Nanobody design against a ketosteroid isomerase-like protein

The nanobody covers a mixed surface on a ketosteroid isomerase-like protein from Pseudoteredinibacter: one side of a helix, neighbouring strands bearing tryptophans, and several loops rich in proline and acidic residues. All structures and binding effects here are computed predictions, and none is an experimental finding.

Target sequence: MSAHDKEAIELVYKTLVKSLLKKDFTKARALYVEQGAYVKPDGELTQNDDELHSELERFSTIIANMNLLKRSIHIVDDTALVVVAWHWADDPSDTPEPQRAIDVLRKSACGEWQFIIDNPMGL

Starting nanobody: QVQLQESGGGLVQAGGSLRLSCVASGRIDSKYLTVWFRQAPGKERKFVAAIWGKITFYAESVKGRFTISRDNAKNTVHLQMNSLKPEDTAVYYCHSRNNSLGLDYWGKGTQVTVSS

Predicted structure:
Amino acid sequence: MSAHDKEAIELVYKTLVKSLLKKDFTKARALYVEQGAYVKPDGELTQNDDELHSELERFSTIIANMNLLKRSIHIVDDTALVVVAWHWADDPSDTPEPQRAIDVLRKSACGEWQFIIDNPMGL
Amino acid sequence: QVQLQESGGGLVQAGGSLRLSCVASGRIDSKYLTVWFRQAPGKERKFVAAIWGKITFYAESVKGRFTISRDNAKNTVHLQMNSLKPEDTAVYYCHSRNNSLGLDYWGKGTQVTVSS
Repeated sequence: MSAHDKEAIELVYKTLVKSLLKKDFTKARALYVEQGAYVKPDGELTQNDDELHSELERFSTIIANMNLLKRSIHIVDDTALVVVAWHWADDPSDTPEPQRAIDVLRKSACGEWQFIIDNPMGL
Repeated sequence: QVQLQESGGGLVQAGGSLRLSCVASGRIDSKYLTVWFRQAPGKERKFVAAIWGKITFYAESVKGRFTISRDNAKNTVHLQMNSLKPEDTAVYYCHSRNNSLGLDYWGKGTQVTVSS
């Protein structure tokens, strides 16, 4: 079960990246629960769909410049904590230090994993 | 120790402009999330603008009037403030964070006063 769930979560991330690269915000939004939220730079959560949409638009402008290093997936029941290590692809440093996103996903009643909290700045 | 130093504050008439600078005393590169906050007397600290990599964020109350930018060669983040209003009067704080190392840096703040 856990290995199957980890593969399903990996597919959610791949689908998100593909959707953002294509600027398909309808498909991207569908990867979030109804009350899904994004952690803004001030540390506060988005309060509504318009704010979440705005953050997804912003995310789409940088997604191609984000190099994935590792995704660590921790699952208890229907809740997943995901730590994503990544760095800017155009980082001029010889040894770029990774940044971390810290996300929470929930498995729905129909078995689909969706974002509850998207936190790409790791705040 | 890395410290942030804000400068460029002062007294200005409504409609005027100021340019704030946030200079790091140590290494802070363009990958850091750098945020300008402001705090008016007796009020909570509020988000103004942020820069992360090449993307910028603005509070609704300042969009179109303020511009945040980064000079990577000088480890400096700027906040260009145009069309200033009395409501912009506050102490402005610079905060910079390296999330992968868990390091936070705060400046001491710079006073901006906008007279009507």

Residues are numbered sequentially along each chain, without an antibody numbering scheme. At the start, the binder's CDR2 lies against the target's helix and tryptophans, CDR1 reaches target Pro41 and Asp91, and CDR3 hydrogen-bonds to the target backbone around Arg100 and Met121. Each round makes substitutions in the binder and compares the result with the parent, the best design up to that point.

Round 1, Leu33Ile + Phe57Ala + Leu101Asp, ranks lower than the starting design. Ile33 in CDR1 keeps target Pro41 and Leu123 but loses Met121, and Ala57 in CDR2 keeps only Pro41, giving up Arg58 and Met121. In CDR3, Asp101 puts a negative charge near target Glu97. Lost nonpolar contact and charge repulsion are both plausible costs, and this round cannot separate them.

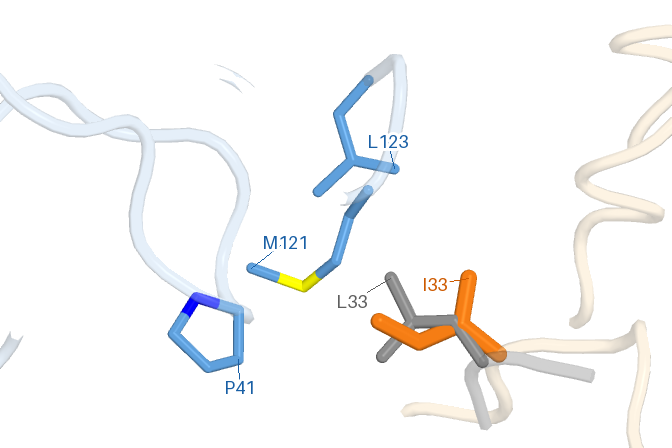
Leu33Ile beside target Pro41, Met121 and Leu123, with the old side chain in gray, the new one in orange and target residues in blue. Dashes in these pictures mark polar contacts in a single prediction; some don't hold up in repeat predictions, and the text doesn't count them.

Round 2, Leu33Phe + Arg97Tyr, ranks far lower. The model cannot place this binder with confidence, so there are no new contacts to read. In the parent, Leu33 and CDR3's Arg97 both touch target Leu123, and Arg97 hydrogen-bonds to the backbone of Gly122. Two rigid rings may be too bulky for this shared corner.

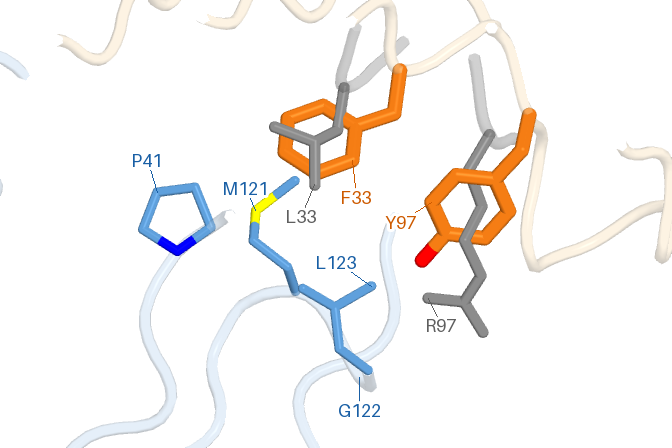
Leu33Phe + Arg97Tyr near target Pro41, Met121, Gly122 and Leu123.

In round 3, Lys54Arg is predicted to stabilize the complex, and this design becomes the parent. Both side chains form a salt bridge from CDR2 to target Asp90, while binder Asn99 loses a hydrogen bond to the Met121 backbone. The contacts show no obvious gain, though arginine's broad guanidinium group may pair better with the carboxylate.

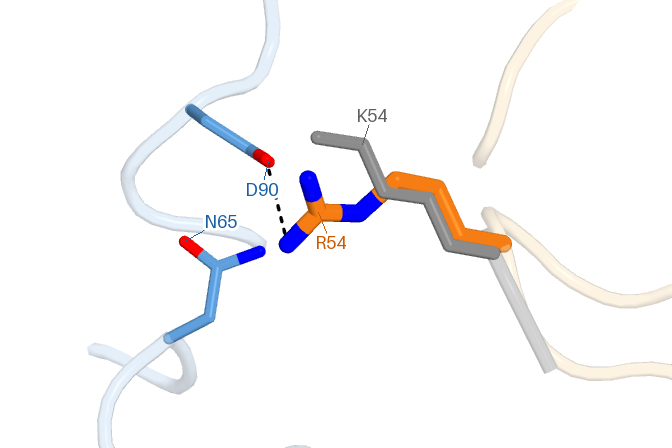
Lys54Arg with target Asn65 and Asp90.

Round 4 tries Ser100Ala, which is predicted to bind worse. The parent's Ser100 in CDR3 hydrogen-bonds to the backbone of target Glu97 and Pro98, and its own backbone bonds to Arg100. Alanine retains only a contact with Glu97. Removing the hydroxyl probably loosens the loop in this parent.

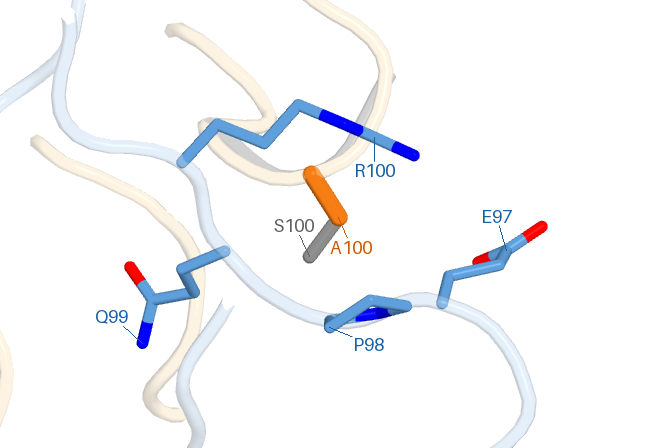
Ser100Ala beside target Glu97, Pro98, Gln99 and Arg100.

Leu33Tyr + Ile55Leu, in round 5, is predicted to destabilize the complex severely. Tyr33 keeps leucine's partners and adds a hydrogen bond to the backbone of target Pro41, and Leu55 in CDR2 meets Arg58 and Ile62 as isoleucine did. Nearby, however, binder Ala50 loses Pro41 and Trp52 loses Pro120. The larger ring may push its neighbours away, although Leu55 could also contribute.

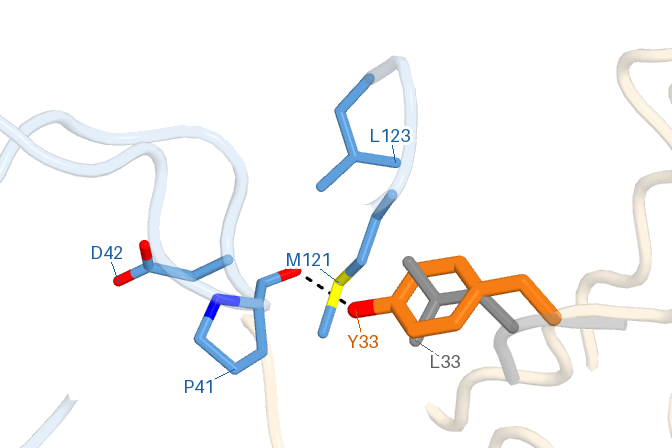
Leu33Tyr among target Pro41, Asp42, Met121 and Leu123.

With Ser30Gly, round 6 ranks far lower. This CDR1 position bonds to target Trp88 through its backbone, and glycine keeps that bond. Contacts shift in both directions in CDR3, without clearly explaining the drop. One possibility is that glycine makes CDR1 too flexible to hold its bound shape.

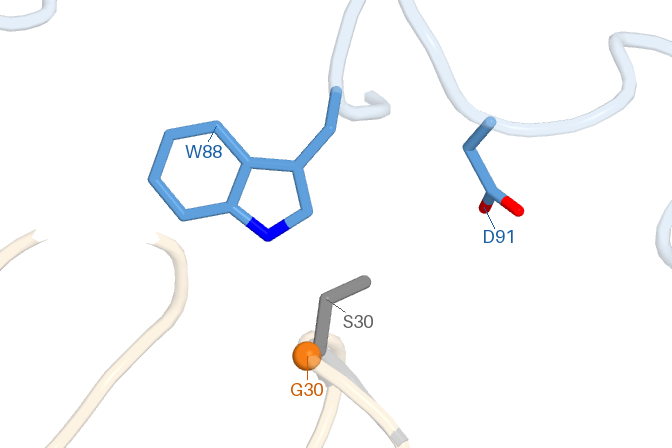
Ser30Gly near target Trp88 and Asp91.

Round 7 makes Asp29Thr, and the design is predicted to bind worse. Neither residue at this CDR1 position stays in touch with the target. Binder Lys31 trades its contact with Gln99 for a salt bridge to Asp91, and CDR3 rearranges some hydrogen bonds. The effect seems indirect, perhaps through loop shape.

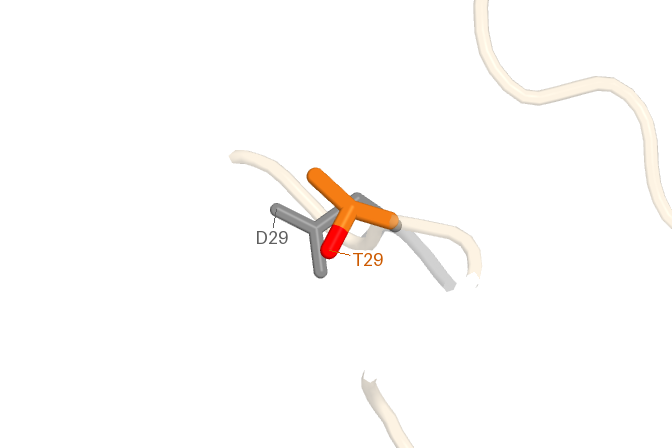
Asp29Thr, with no target residue close enough to be drawn.

In round 8, Ser30Ile ranks level with the parent, which stays in place. Isoleucine keeps the backbone bond to target Trp88 and adds contacts with Trp88, Asp90 and Asp91. A nonpolar group may gain little beside carboxylates. Together with round 6, this suggests that having a side chain here matters more than its polarity.

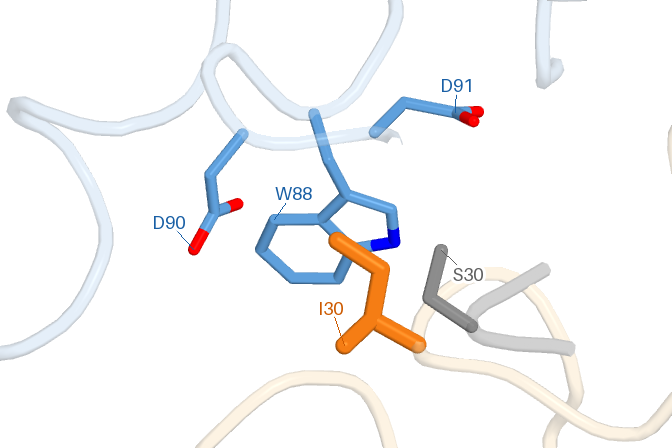
Ser30Ile next to target Trp88, Asp90 and Asp91.

Phe57Ser, the substitution in round 9, is predicted to bind much worse. The phenyl ring lies against target Pro41, Arg58 and Met121, whereas serine only grazes the first two. Binder Arg97 also loses its hydrogen bonds to the Met121 and Gly122 backbone. A small polar residue apparently leaves this patch uncovered, which fits the alanine result in round 1.

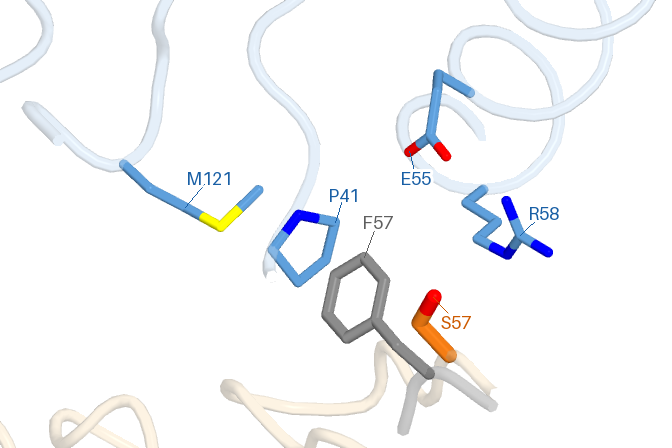
Phe57Ser with target Pro41, Glu55, Arg58 and Met121.

Round 10, Trp52Phe + Arg97Phe, ranks far below the parent. Trp52 in CDR2 sits among target Phe59, Trp86, Trp88, Pro120 and Met121 and hydrogen-bonds to Gln99. The smaller Phe52 loses Phe59, Pro120 and that bond. Phe97 touches Gly122 and Leu123 but cannot donate arginine's hydrogen bonds to the target backbone. Either loss could account for the result.

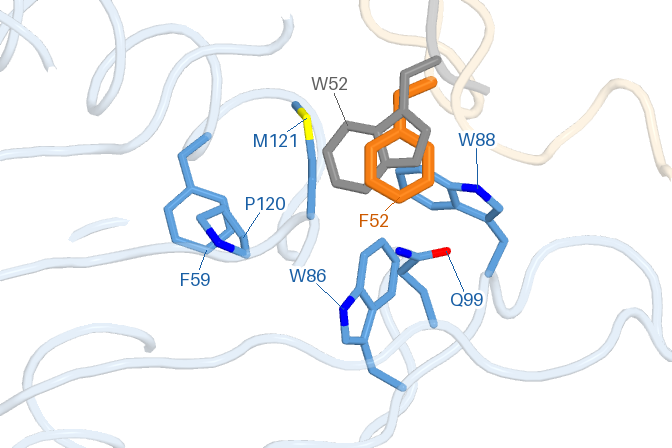
Trp52Phe among target Phe59, Trp86, Trp88, Gln99, Pro120 and Met121.

In round 11, Lys31Arg is predicted to destabilize the complex strongly. Lysine in CDR1 rests against target Glu97 and Gln99, while arginine brushes residues from Trp88 to Gln99 without settling on any. The charge is unchanged, so shape is the likely cause. The same exchange that helps at position 54 does not transfer to this site.

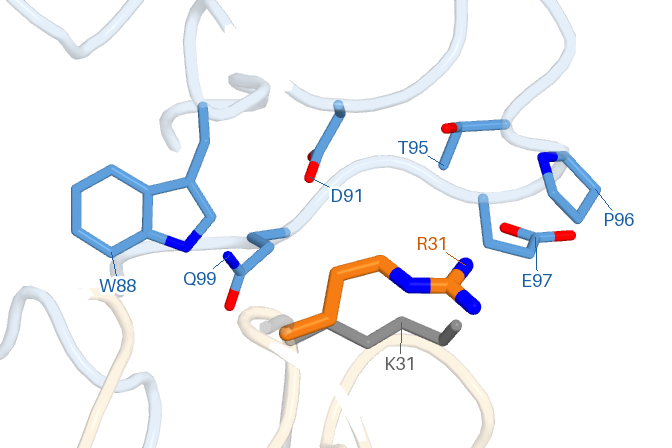
Lys31Arg near target Trp88, Asp91, Thr95, Pro96, Glu97 and Gln99.

Round 12 combines Asp29Thr + Phe57Trp + Ser100Ala and ranks higher, so all three pass into the new parent. Trp57 keeps phenylalanine's contacts with target Pro41, Arg58 and Met121 and adds a hydrogen bond to Glu55, which an indole NH can offer and a phenyl ring cannot. Thr29 now touches Glu97, Ala100 lies along Pro98, Gln99 and Arg100, and binder Lys31 gains Trp88 and a salt bridge to Asp94. Since Asp29Thr and Ser100Ala each rank lower alone, Trp57 is the likeliest source of the gain. It is not tested alone, however, and the three may act together.

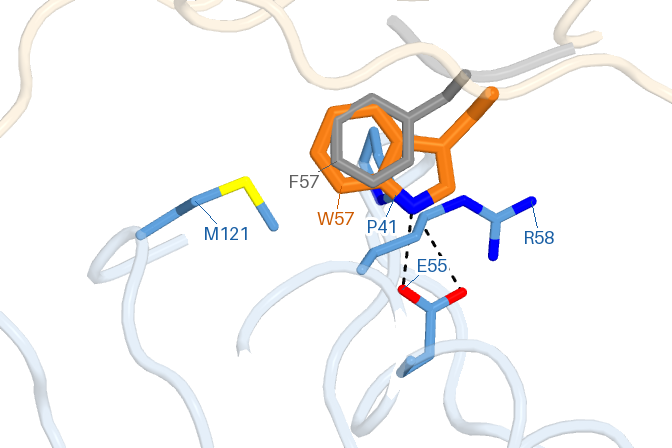
Phe57Trp with target Pro41, Glu55, Arg58 and Met121.

Thr56Val + Leu101Ala, in round 13, leaves predicted binding about the same and is not kept. Position 56 in CDR2 bonds to target Arg58 through its backbone, which valine does equally well. Ala101 gives up leucine's contact with Pro98. Neither the threonine hydroxyl nor the leucine side chain appears to contribute much.

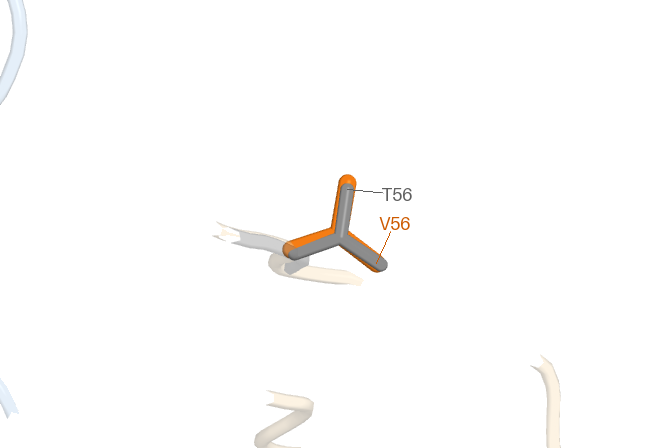
Thr56Val, with no target residue drawn nearby.

Round 14 tests Ile55Val, with no real change in rank, and the parent is retained. Valine, one carbon shorter, still meets target Arg58 but no longer reaches Ile62. That contact seems dispensable.

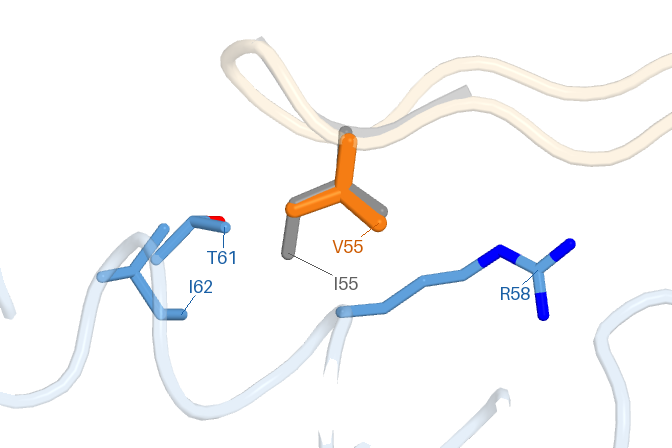
Ile55Val beside target Arg58, Thr61 and Ile62.

In round 15, Lys31Leu + Trp52Ser + Asn99Trp is predicted to bind far worse. Leu31 loses the salt bridge to target Asp94 along with lysine's other contacts. Ser52 still hydrogen-bonds to Gln99 and touches Met121, but leaves Phe59, Ile62, Trp86 and Trp88. Trp99 in CDR3 lies against Arg100 and Gly122 and bonds to the Met121 backbone, in place of asparagine's bonds to Arg100 and Gly122. The emptied aromatic pocket and the lost charge are likely costs, though their shares are unknown.

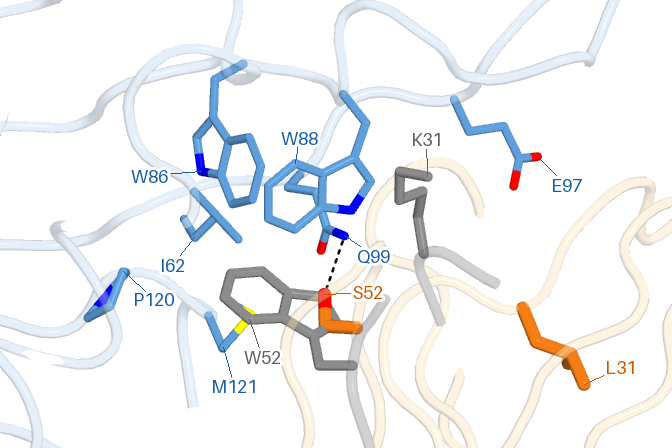
Trp52Ser and Lys31Leu with target Ile62, Trp86, Trp88, Glu97, Gln99, Pro120 and Met121.

Round 16, Ile55Val + Leu101Thr, is predicted to stabilize the complex and gives the next parent. Val55 again keeps target Arg58 and drops Ile62, and Thr101 lets go of Pro98 without finding another partner. Binder Arg97 regains its hydrogen bonds to the Met121 and Gly122 backbone, and Asn99 bonds to Gln99. Other CDR3 bonds are lost, as is the salt bridge from Arg54 to Asp90. Because Ile55Val alone is neutral, the gain points to Thr101 or the pairing, possibly through the way CDR3 sits.

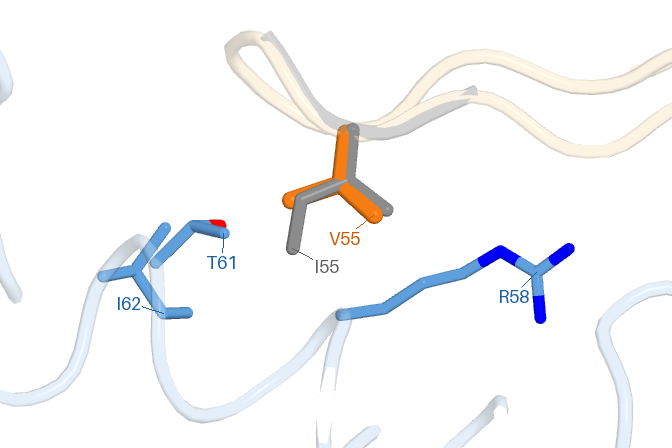
Ile55Val near target Arg58, Thr61 and Ile62.

In round 17, Arg27Lys ranks about the same and is not carried forward. Arg27 in CDR1 forms a salt bridge with target Glu97, whereas lysine makes no lasting contact. The bridge appears to add little, perhaps because it is exposed to water.

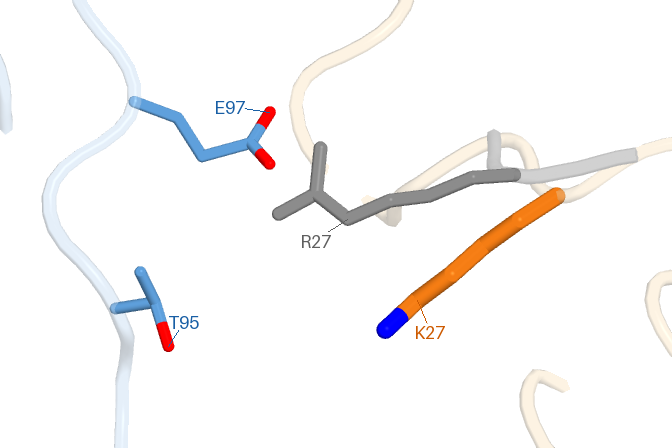
Arg27Lys near target Thr95 and Glu97.

The best design overall is the one from round 16, carrying Asp29Thr + Lys54Arg + Ile55Val + Phe57Trp + Ser100Ala + Leu101Thr. It ranks far higher than the starting nanobody, and its interface is predicted with confidence.

Final nanobody: QVQLQESGGGLVQAGGSLRLSCVASGRITSKYLTVWFRQAPGKERKFVAAIWGRVTWYAESVKGRFTISRDNAKNTVHLQMNSLKPEDTAVYYCHSRNNATGLDYWGKGTQVTVSS

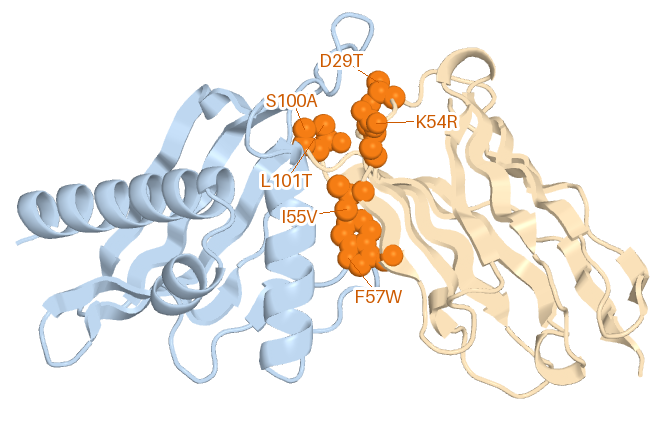
The final complex, with the target in pale blue, the binder in pale orange and side chains that differ from the start as orange spheres.

The predictions favor an interface built around two binder tryptophans. Trp52 fills the pocket lined by target Phe59, Ile62, Trp86, Trp88 and Met121 and bonds to Gln99, while Trp57 covers Pro41, Arg58 and Met121 and bonds to Glu55. Beside them, position 33 is best left as leucine against Pro41, Met121 and Leu123, and position 97 as an arginine that can bond to the target backbone. The support for Trp52, Leu33 and Arg97 comes from combined substitutions, so it is less direct. Toward the target's acidic loop, the predictions favor positive residues of a particular shape: lysine at 31 and arginine at 54.

Binder positions 27, 55 and 56 tolerate conservative changes, position 30 accepts serine or isoleucine, and position 101 needs no large nonpolar side chain. Thr29 and Ala100 are favored only together with Trp57. The changes to avoid are smaller residues at 52 or 57, aromatic rings at 33 or 97, glycine at 30, arginine at 31 and, more tentatively, a negative charge at 101 close to target Glu97.